# Two helices on SsrA-binding protein: a design notebook

Target, SsrA-binding protein from Microgenomates group: MKIINRRARHDYQLFENFEAGIALTGSEVKSVRTGRGDLAPSFVRIKDGEAWLVGANIPRYEAGSKDYDPIRTRKLLLHKNELVSLGTKMAQQNLTLVPISLYTKGRLVKARVALGKGKKQYEKRDAKRKKDIERDVEQALKGR

Starting binder, a 64-residue minibinder: DEDEDDEELDAREDAVQERFFRLYDDFRRGYRSSGLSDEEQDAGDRFLIDAFDRGLEAALDALA

Modelled complex:
């Protein structure tokens, strides 16, 4: 079974892609096996030598359980050389790392991630929003 | 009754998943803190990920 980020090819020009492992609970694996999940709001961040899938919605397979956050951040399993190369390309070429799909491979779940560049005016709008947010945060930090 | 068996299997699979990724983190942290070069860390990562994929699949198959 495969969960596809249908927004990815619409929002980004996609380049090279990679298969990565992903740290999931058993319940999350069952959700992916049954096609339950949404990658559209998600992105991948590299921090402190690790790759993190942020904002992906993977519901629990069973309802009504304890404290579970379906949009929790999840670790992606990539090699050192992949992490370094991706980080460099993201910084030098102003690229983002976009989750393309989650899929089953035997008993495991894998993620496919791709380097992407935003289409049209999307990057300009995002940069302006980020700058506006940073300005608002700076004013709030002045305590005033 | 079937719900009870499914809940127990879910708990066992969750425990296996949690334990394997905790061990993965421990191993990766161990050799990355040992002063290895980037190439040595990459070789370790390739081996570790492959070994964990095979081991986790085998452990989950044993529960089935």
């Amino acid at each position: 079974m495969k969960i596809i980020n249908r927004r990815a090819r619409h929002d980004y020009q996609l380049f090279e892609n990679f298969e990565a492992g992903i740290a999931l609970t058993g319940s999350e694996v069952k959700s992916v096996r049954t096609g339950r999940g949404d990658l559209a709001p998600s992105f991948v961040r590299i921090k402190d030598g690790e790759a993190w899938l942020v904002g992906a919605n993977i519901p629990r397979y069973e309802a009504g359980s304890k404290d579970y956050d379906p949009i929790r951040t999840r670790k992606l399993l990539l090699h050192k050389n992949e992490l370094v190369s991706l980080g460099t390309k993201m910084a030098q070429q102003n690229l983002t790392l976009v989750p393309i799909s989650l899929y089953t491979k035997g008993r495991l779940v894998k993620a496919r991630v791709a380097l992407g560049k935003g289409k049209k005016q999307y990057e300009k709008r995002d940069a302006k929003r980020k700058k506006d947010i940073e300005r608002d945060v700076e004013q709030a930090l002045k305590g005033r | 009754d079937e719900d009870e068996d499914d809940e127990e299997l879910d708990a066992r699979e969750d425990a296996v998943q949690e334990r394997f990724f905790r061990l993965y983190d421990d191993f990766r942290r161990g050799y990355r803190s040992s002063g290895l070069s980037d190439e040595e860390q990459d070789a370790g990562d390739r081996f570790l990920i492959d070994a964990f994929d095979r081991g986790l699949e085998a452990a989950l198959d044993a529960l089935a």

All structures and effects below were computed, not measured at the bench.

## Between the K30 side and the K80–N81 turn

The first variant carries E13K and D42Q. In the starting design, which serves as the baseline, E13 on helix 1 forms salt bridges with target K30 and R107. D42 on helix 2 hydrogen-bonds to the backbone of target K80 and N81 and to the N81 side chain, and packs against N81. The predicted grip of the E13K/D42Q variant on the target loosens by a wide margin, so neither substitution is kept. The model no longer places this binder reliably, which leaves no new contacts to read. A likely contributor is E13K, which sets a positive charge near two positive target residues.

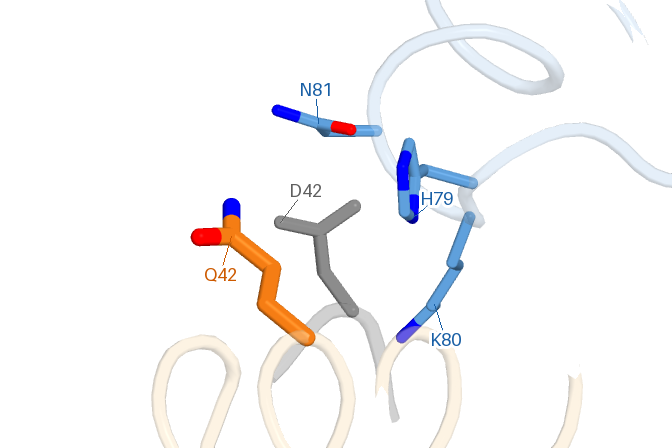
D42Q, with the baseline side chain in gray, the new one in orange and target residues H79, K80 and N81 in blue. Dashes in these pictures mark polar contacts in a single prediction; the discussion ignores those that don't recur across predictions.

The second variant takes D42S together with A64Y, again on the starting design. A64, at the binder's end, only grazes target R107. In the presence of D42S and A64Y, binding to the target is predicted to be diminished, plainly but not drastically, and the baseline stands. S42 keeps its hydrogen bonds to N81 but loses the one to the backbone of K80. Y64 packs against R107, while binder E13 gives up its salt bridge with R107 and forms one with target R33. Serine is shorter than aspartate and has no charge, which may cost something beside K80, but the two substitutions can't be separated.

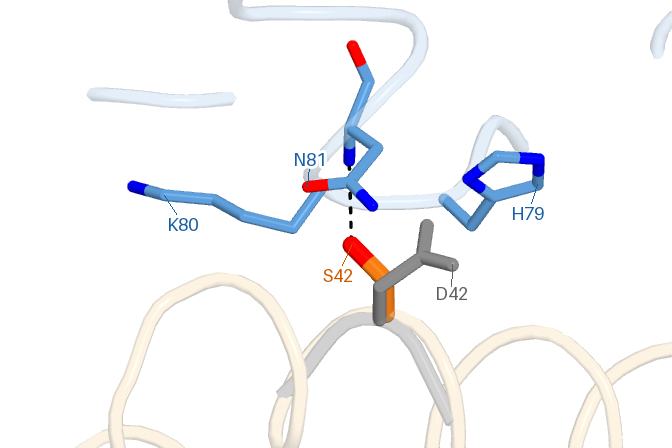
D42S beside target residues H79, K80 and N81.

## Helix 2 over L77–H79 and L108

Next come I49W and D53F. I49 packs on target L77, L78 and H79; D53 packs on target L108 and forms a salt bridge with K110. Binding verdict, I49W and D53F in the binder: much worsened, by prediction. Both are dropped. The modelled complex is too uncertain to show what W49 and F53 touch. Phenylalanine can't answer the charge of K110, and that may be part of the loss.

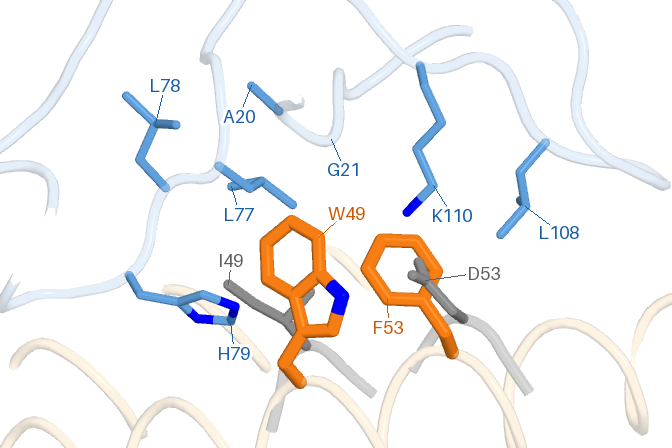
I49W and D53F, with target residues L77, L78, H79, L108 and K110 among those drawn.

The following variant pairs D38E with R46T. D38 packs on target K80, and R46 packs on target H79. Predicted effect on affinity, D38E with R46T: strongly detrimental. The baseline is still the starting design. No dependable placement comes out of the model. D38E keeps the negative charge and only lengthens the side chain, whereas R46T removes both length and charge, but the contacts can't say which matters more.

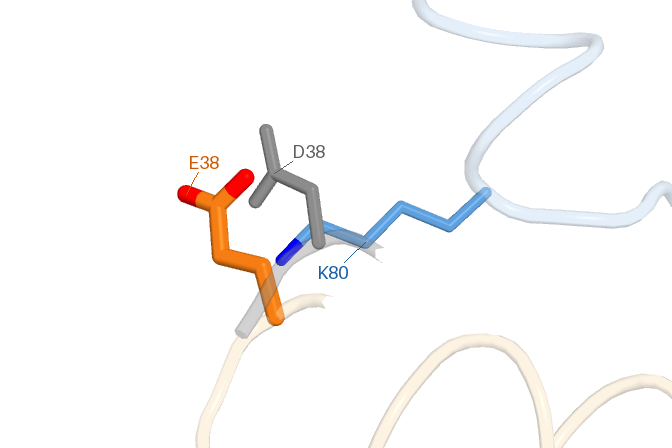
D38E next to target residue K80.

I49 is substituted again, now as I49K, alongside E57I. E57 hydrogen-bonds to the backbone of target R107 and packs on that residue. Honestly, the I49K/E57I mutant looks like a large step backward in the predictions, and it is set aside. Its pose can't be trusted in detail. Lysine would bring a charge to the nonpolar side chains of L77 and L78, a plausible reason for some of the damage.

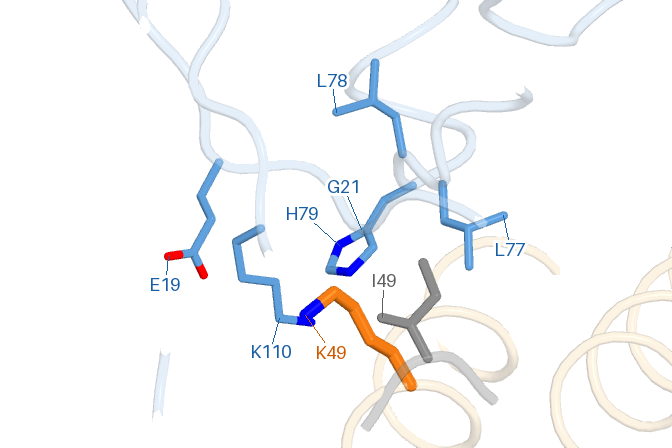
I49K, with target residues L77, L78, H79 and K110 among those drawn.

## Arginines and acids around E50, K80 and K110

This variant has R28A and R46E. On helix 1, R28 packs on target E50, forms a salt bridge with it and hydrogen-bonds to the backbone of L78; R46 packs on H79. Together, R28A and R46E make binding much weaker, according to the model, and the baseline doesn't move. The complex is no longer predicted with any certainty. Alanine is too small and uncharged to replace what arginine does at E50, which probably hurts, though R46E may share the blame.

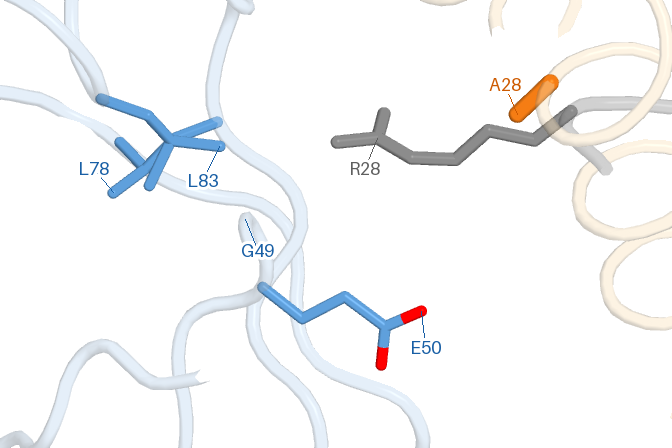
R28A near target residues G49, E50, L78 and L83.

Q41W and D42Y change neighboring positions on helix 2. Q41 packs on target K80, and D42 holds the K80 and N81 contacts already described. The computed grip of the Q41W/D42Y variant on the target loosens, though less severely than in the variant before it. Neither substitution is carried on. W41 now only skims K80, while Y42 packs on K80 but has none of D42's hydrogen bonds. Elsewhere, binder Q17 loses T25, R32 loses its salt bridge with E50, and D45 loses H79. Swapping an acid for a neutral aromatic beside K80 is a likely part of the cost.

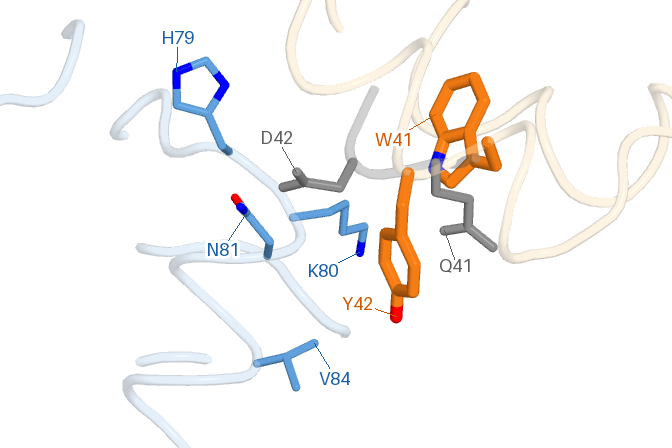
Q41W and D42Y with target residues H79, K80, N81 and V84.

The next pair is R32Q and D53R. R32 hydrogen-bonds to the backbone of target G49 and forms a salt bridge with E50; D53 is the residue paired with K110. In the presence of R32Q and D53R, binding to the target is expected to be greatly diminished, and the baseline is retained. The model offers no reliable new contacts. Both changes work against the local charges: glutamine can't pair with E50 as arginine does, and D53R would put positive against positive at K110.

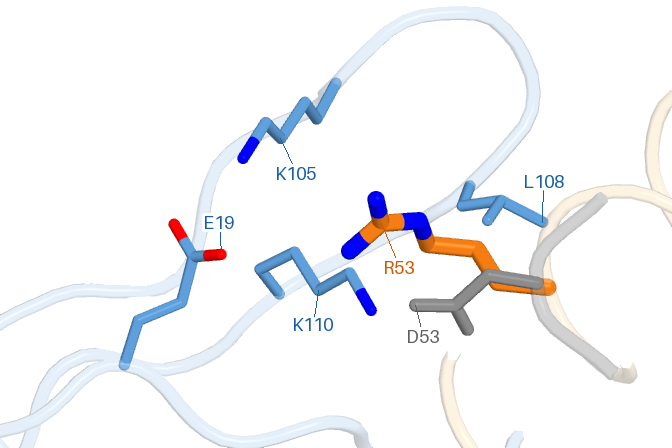
D53R, laid onto the earlier design's pose, with target residues E19, K105, L108 and K110.

D45F and L60W follow. D45 packs on target H79 and hydrogen-bonds to the backbone of K80. L60 packs on target R107, and its own backbone hydrogen-bonds to that residue. Binding verdict, D45F and L60W in the binder: much worsened, as modelled. Both are discarded. The binder's position is left unresolved. Phenylalanine's side chain can't form the hydrogen bond that D45 makes, which may contribute, but the effect of the bulkier W60 isn't isolated.

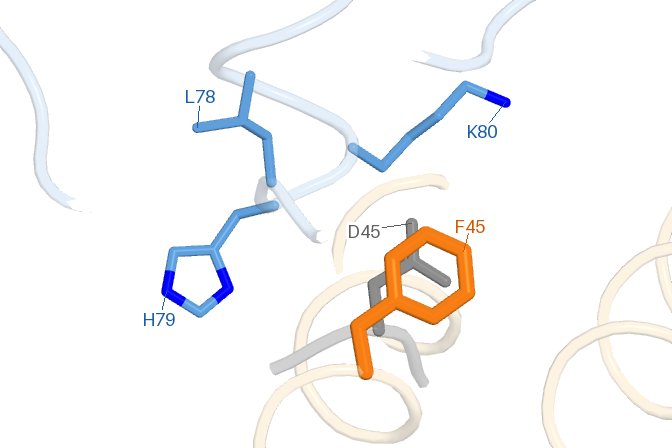
D45F beside target residues L78, H79 and K80.

## Helix 1 at G26–K30 and the nonpolar strand face

Back on helix 1, this variant combines E13Q and D14E. E13 bridges to K30 and R107, and D14 hydrogen-bonds to the backbone of target G26 and S27. Predicted effect on affinity, E13Q with D14E: detrimental, by a plain margin. The baseline remains the starting design. Q13 only brushes G26 and V29, and E14 does little more at T25 and G26; binder D42 gains a hydrogen bond to H79. The loss of D14's hydrogen bonds is a reasonable suspect, since the longer acid keeps the charge but not those contacts.

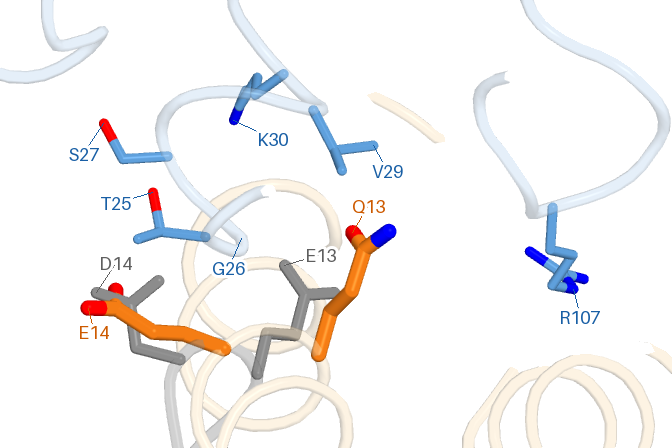
E13Q and D14E with target residues T25, G26, S27, V29, K30 and R107.

E13D is tried with E57L. The old residues are the same E13, bridging K30 and R107, and E57, at the backbone of R107. Honestly, the E13D/E57L mutant looks like a large step backward in the computation, and it goes no further. No trustworthy pose is available. E13D preserves the charge, while E57L removes one beside the positive R107, so the latter may weigh more, but this variant can't settle it.

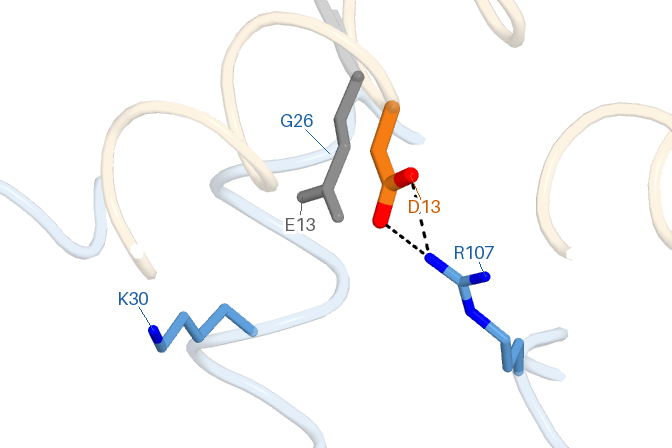
E13D near target residues G26, K30 and R107.

F21R and I49P strike the nonpolar center from both helices. F21 packs on target I22, A23 and L77, and I49 covers L77, L78 and H79. Together, F21R and I49P make binding much weaker, by prediction, and the baseline is unchanged. The modelled arrangement is not dependable. Arginine brings charge to a nonpolar patch and proline suits the middle of a helix poorly, so either could be responsible.

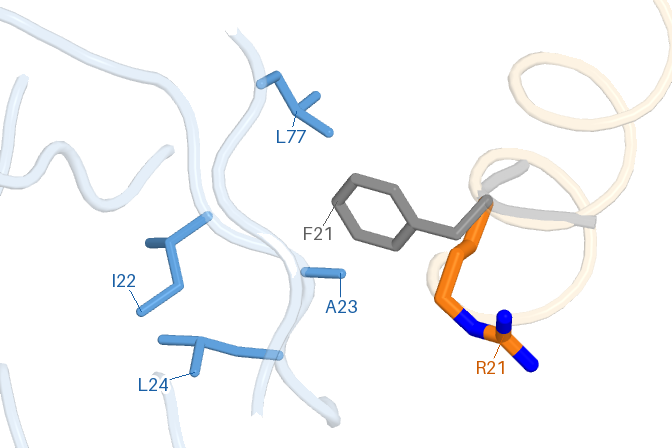
F21R, laid onto the earlier design's pose, with target residues I22, A23, L24 and L77.

I49L comes with D53Y. The first swaps one nonpolar side chain for another of the same size over L77, L78 and H79; the second replaces the acid that pairs with K110. The predicted grip of the I49L/D53Y variant on the target loosens by a wide margin. Neither change is adopted. Again the model settles on no clear pose. Because I49L is so mild, the loss of negative charge near K110 is the likelier cause, though not a proven one.

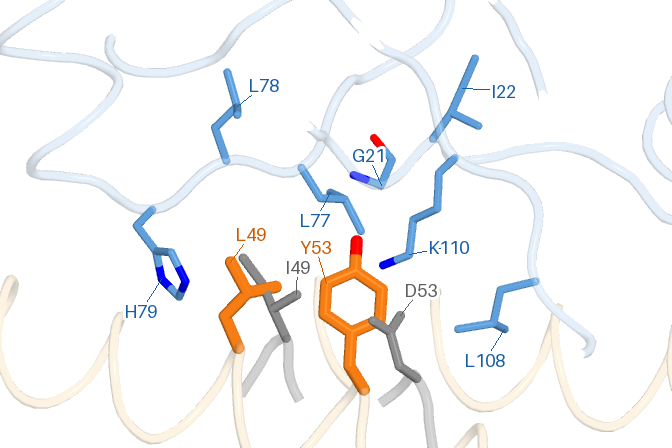
I49L and D53Y, with target residues L77, L78, H79, L108 and K110 among those drawn.

Q17M is paired with R46Y. Q17 packs on target T25, and R46 on target H79. In the presence of Q17M and R46Y, binding to the target is predicted to be greatly diminished, so both are left out. The placement is too doubtful for new contacts to be read, and the old ones don't explain so large a drop.

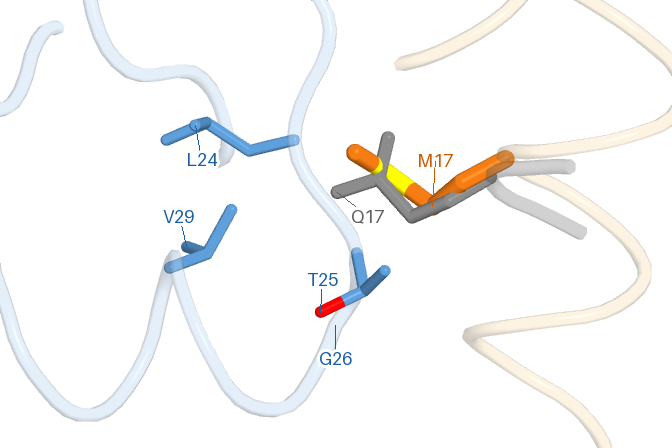
Q17M with target residues L24, T25, G26 and V29.

## Helix 1 from L24 to the Y61–A63 loop

Now D10V and Q17H. D10 packs on target K30 and forms a salt bridge with it, but also sits near the like-charged E62. Q17 touches T25. Binding verdict, D10V and Q17H in the binder: improved, by prediction. Both substitutions are carried forward, and this variant becomes the baseline. V10 packs on K30, Y61 and A63. H17 hydrogen-bonds to the backbone of L24 and packs on T25 and G26. Binder E7 now reaches A63, D14 adds a hydrogen bond to S27, and D61 packs on R107, while E13 loses its bridge to R107. Valine removes the repulsion with E62, which may help, but the credit belongs to the pair.

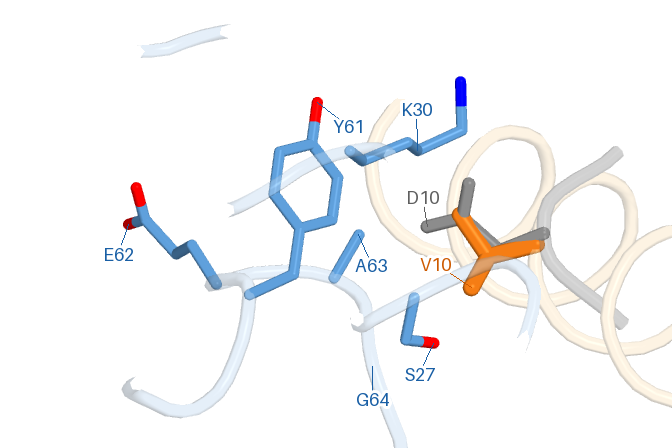
D10V with target residues S27, K30, Y61, E62, A63 and G64.

On this new baseline, H17E and F21Y are introduced. H17 has the L24, T25 and G26 contacts just gained, and F21 packs on I22 and A23. Predicted effect on affinity, H17E with F21Y: strongly detrimental. H17 and F21 stay. The model gives no firm pose. Tyrosine adds a polar hydroxyl where F21 met nonpolar side chains, a possible cause alongside the loss of histidine.

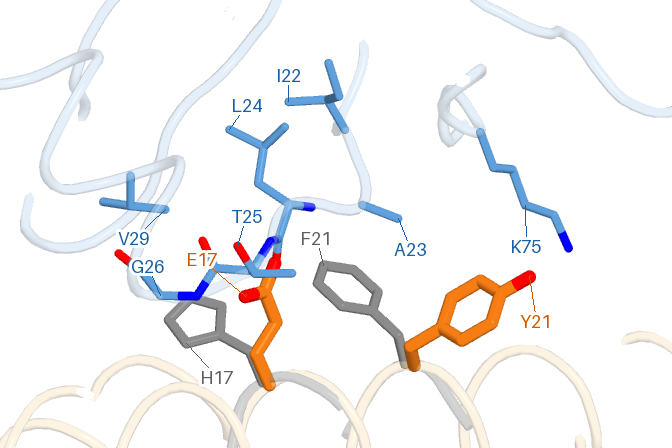
H17E and F21Y, laid onto the earlier design's pose, with target residues I22, A23, L24, T25, G26, V29 and K75.

V10W is joined by L60Q. V10 packs on K30, Y61 and A63; L60 packs on R107. Honestly, the V10W/L60Q mutant looks like a large step backward on the computed evidence, and the baseline keeps V10 and L60. W10 packs on Y61, A63 and G64 but leaves K30, Q60 still packs on R107, and binder E7 loses A63. Tryptophan may simply be too large here, yet these modest shifts don't account for the size of the drop.

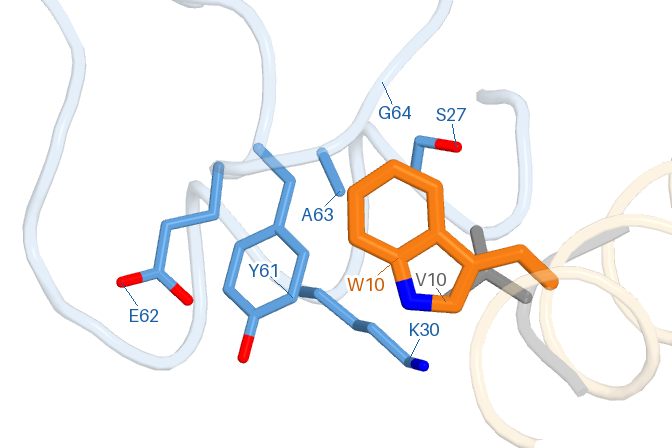
V10W with target residues S27, K30, Y61, E62, A63 and G64.

E13T and Y24Q come next. In the current baseline E13 bridges only to K30, and Y24 packs on L77. Together, E13T and Y24Q make binding stronger, according to the model, and both are kept. T13 just grazes G26, and Q24 just grazes L77. Binder E57 gains packing on L108, but R28 loses its salt bridge with E50 and lies near like-charged K75, R32 loses the backbone of G49 and nears K80, and I49 loses L78. On paper the losses outnumber the gains, so the contacts leave this result unexplained.

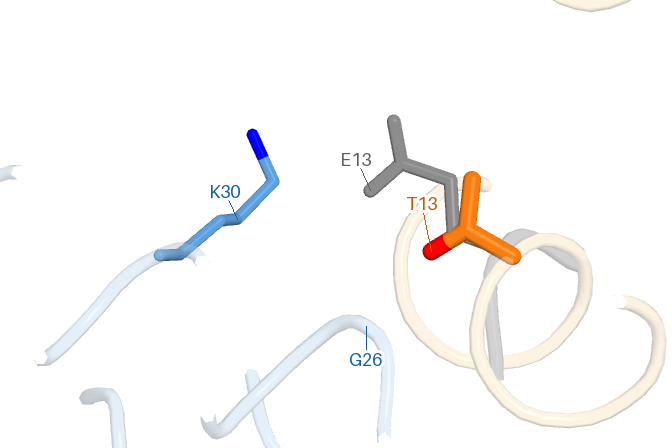
E13T near target residues G26 and K30.

The best design overall is this last one, with D10V, E13T, Q17H and Y24Q, predicted to bind far better than the start.

Final binder: DEDEDDEELVARTDAVHERFFRLQDDFRRGYRSSGLSDEEQDAGDRFLIDAFDRGLEAALDALA

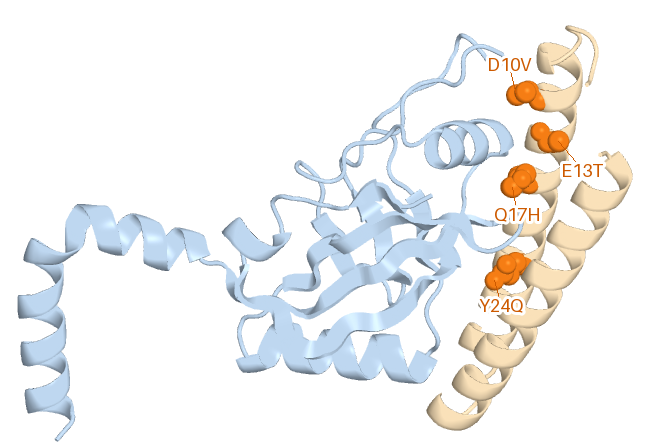
The whole final complex, with the target in pale blue, the binder in pale orange and the side chains that differ from the start as orange spheres.

## What this target wants from a binder

The predictions favor acids on helix 2 facing the target's positive and backbone groups: D42 and D45 at K80 and N81, D53 at K110, E57 and D61 around R107. Every replacement tried at 42, 45, 53 and 57 accompanies a predicted loss, though always with a second substitution. D14 plays a similar part on helix 1, at G26 and S27.

Between the helices, the nonpolar face around I22, A23 and L77 favors F21 and I49. Charge, proline and added bulk there all coincide with losses, but so does the mild I49L, so its partner may be to blame.

Near K30, Y61 and A63, a small nonpolar side chain at position 10 looks better than an acid or a tryptophan. Histidine is the favored choice at 17, where methionine and glutamate both appear in weaker variants. Position 13 needs no salt bridge: threonine is accepted there, in company with Y24Q.

What to avoid, on this evidence, is positive charge near K110, a large aromatic in place of D42, D45 or D53, and the loss of R32 or R46. R28 is best left alone too, even though its bridge to E50 is absent from the final model.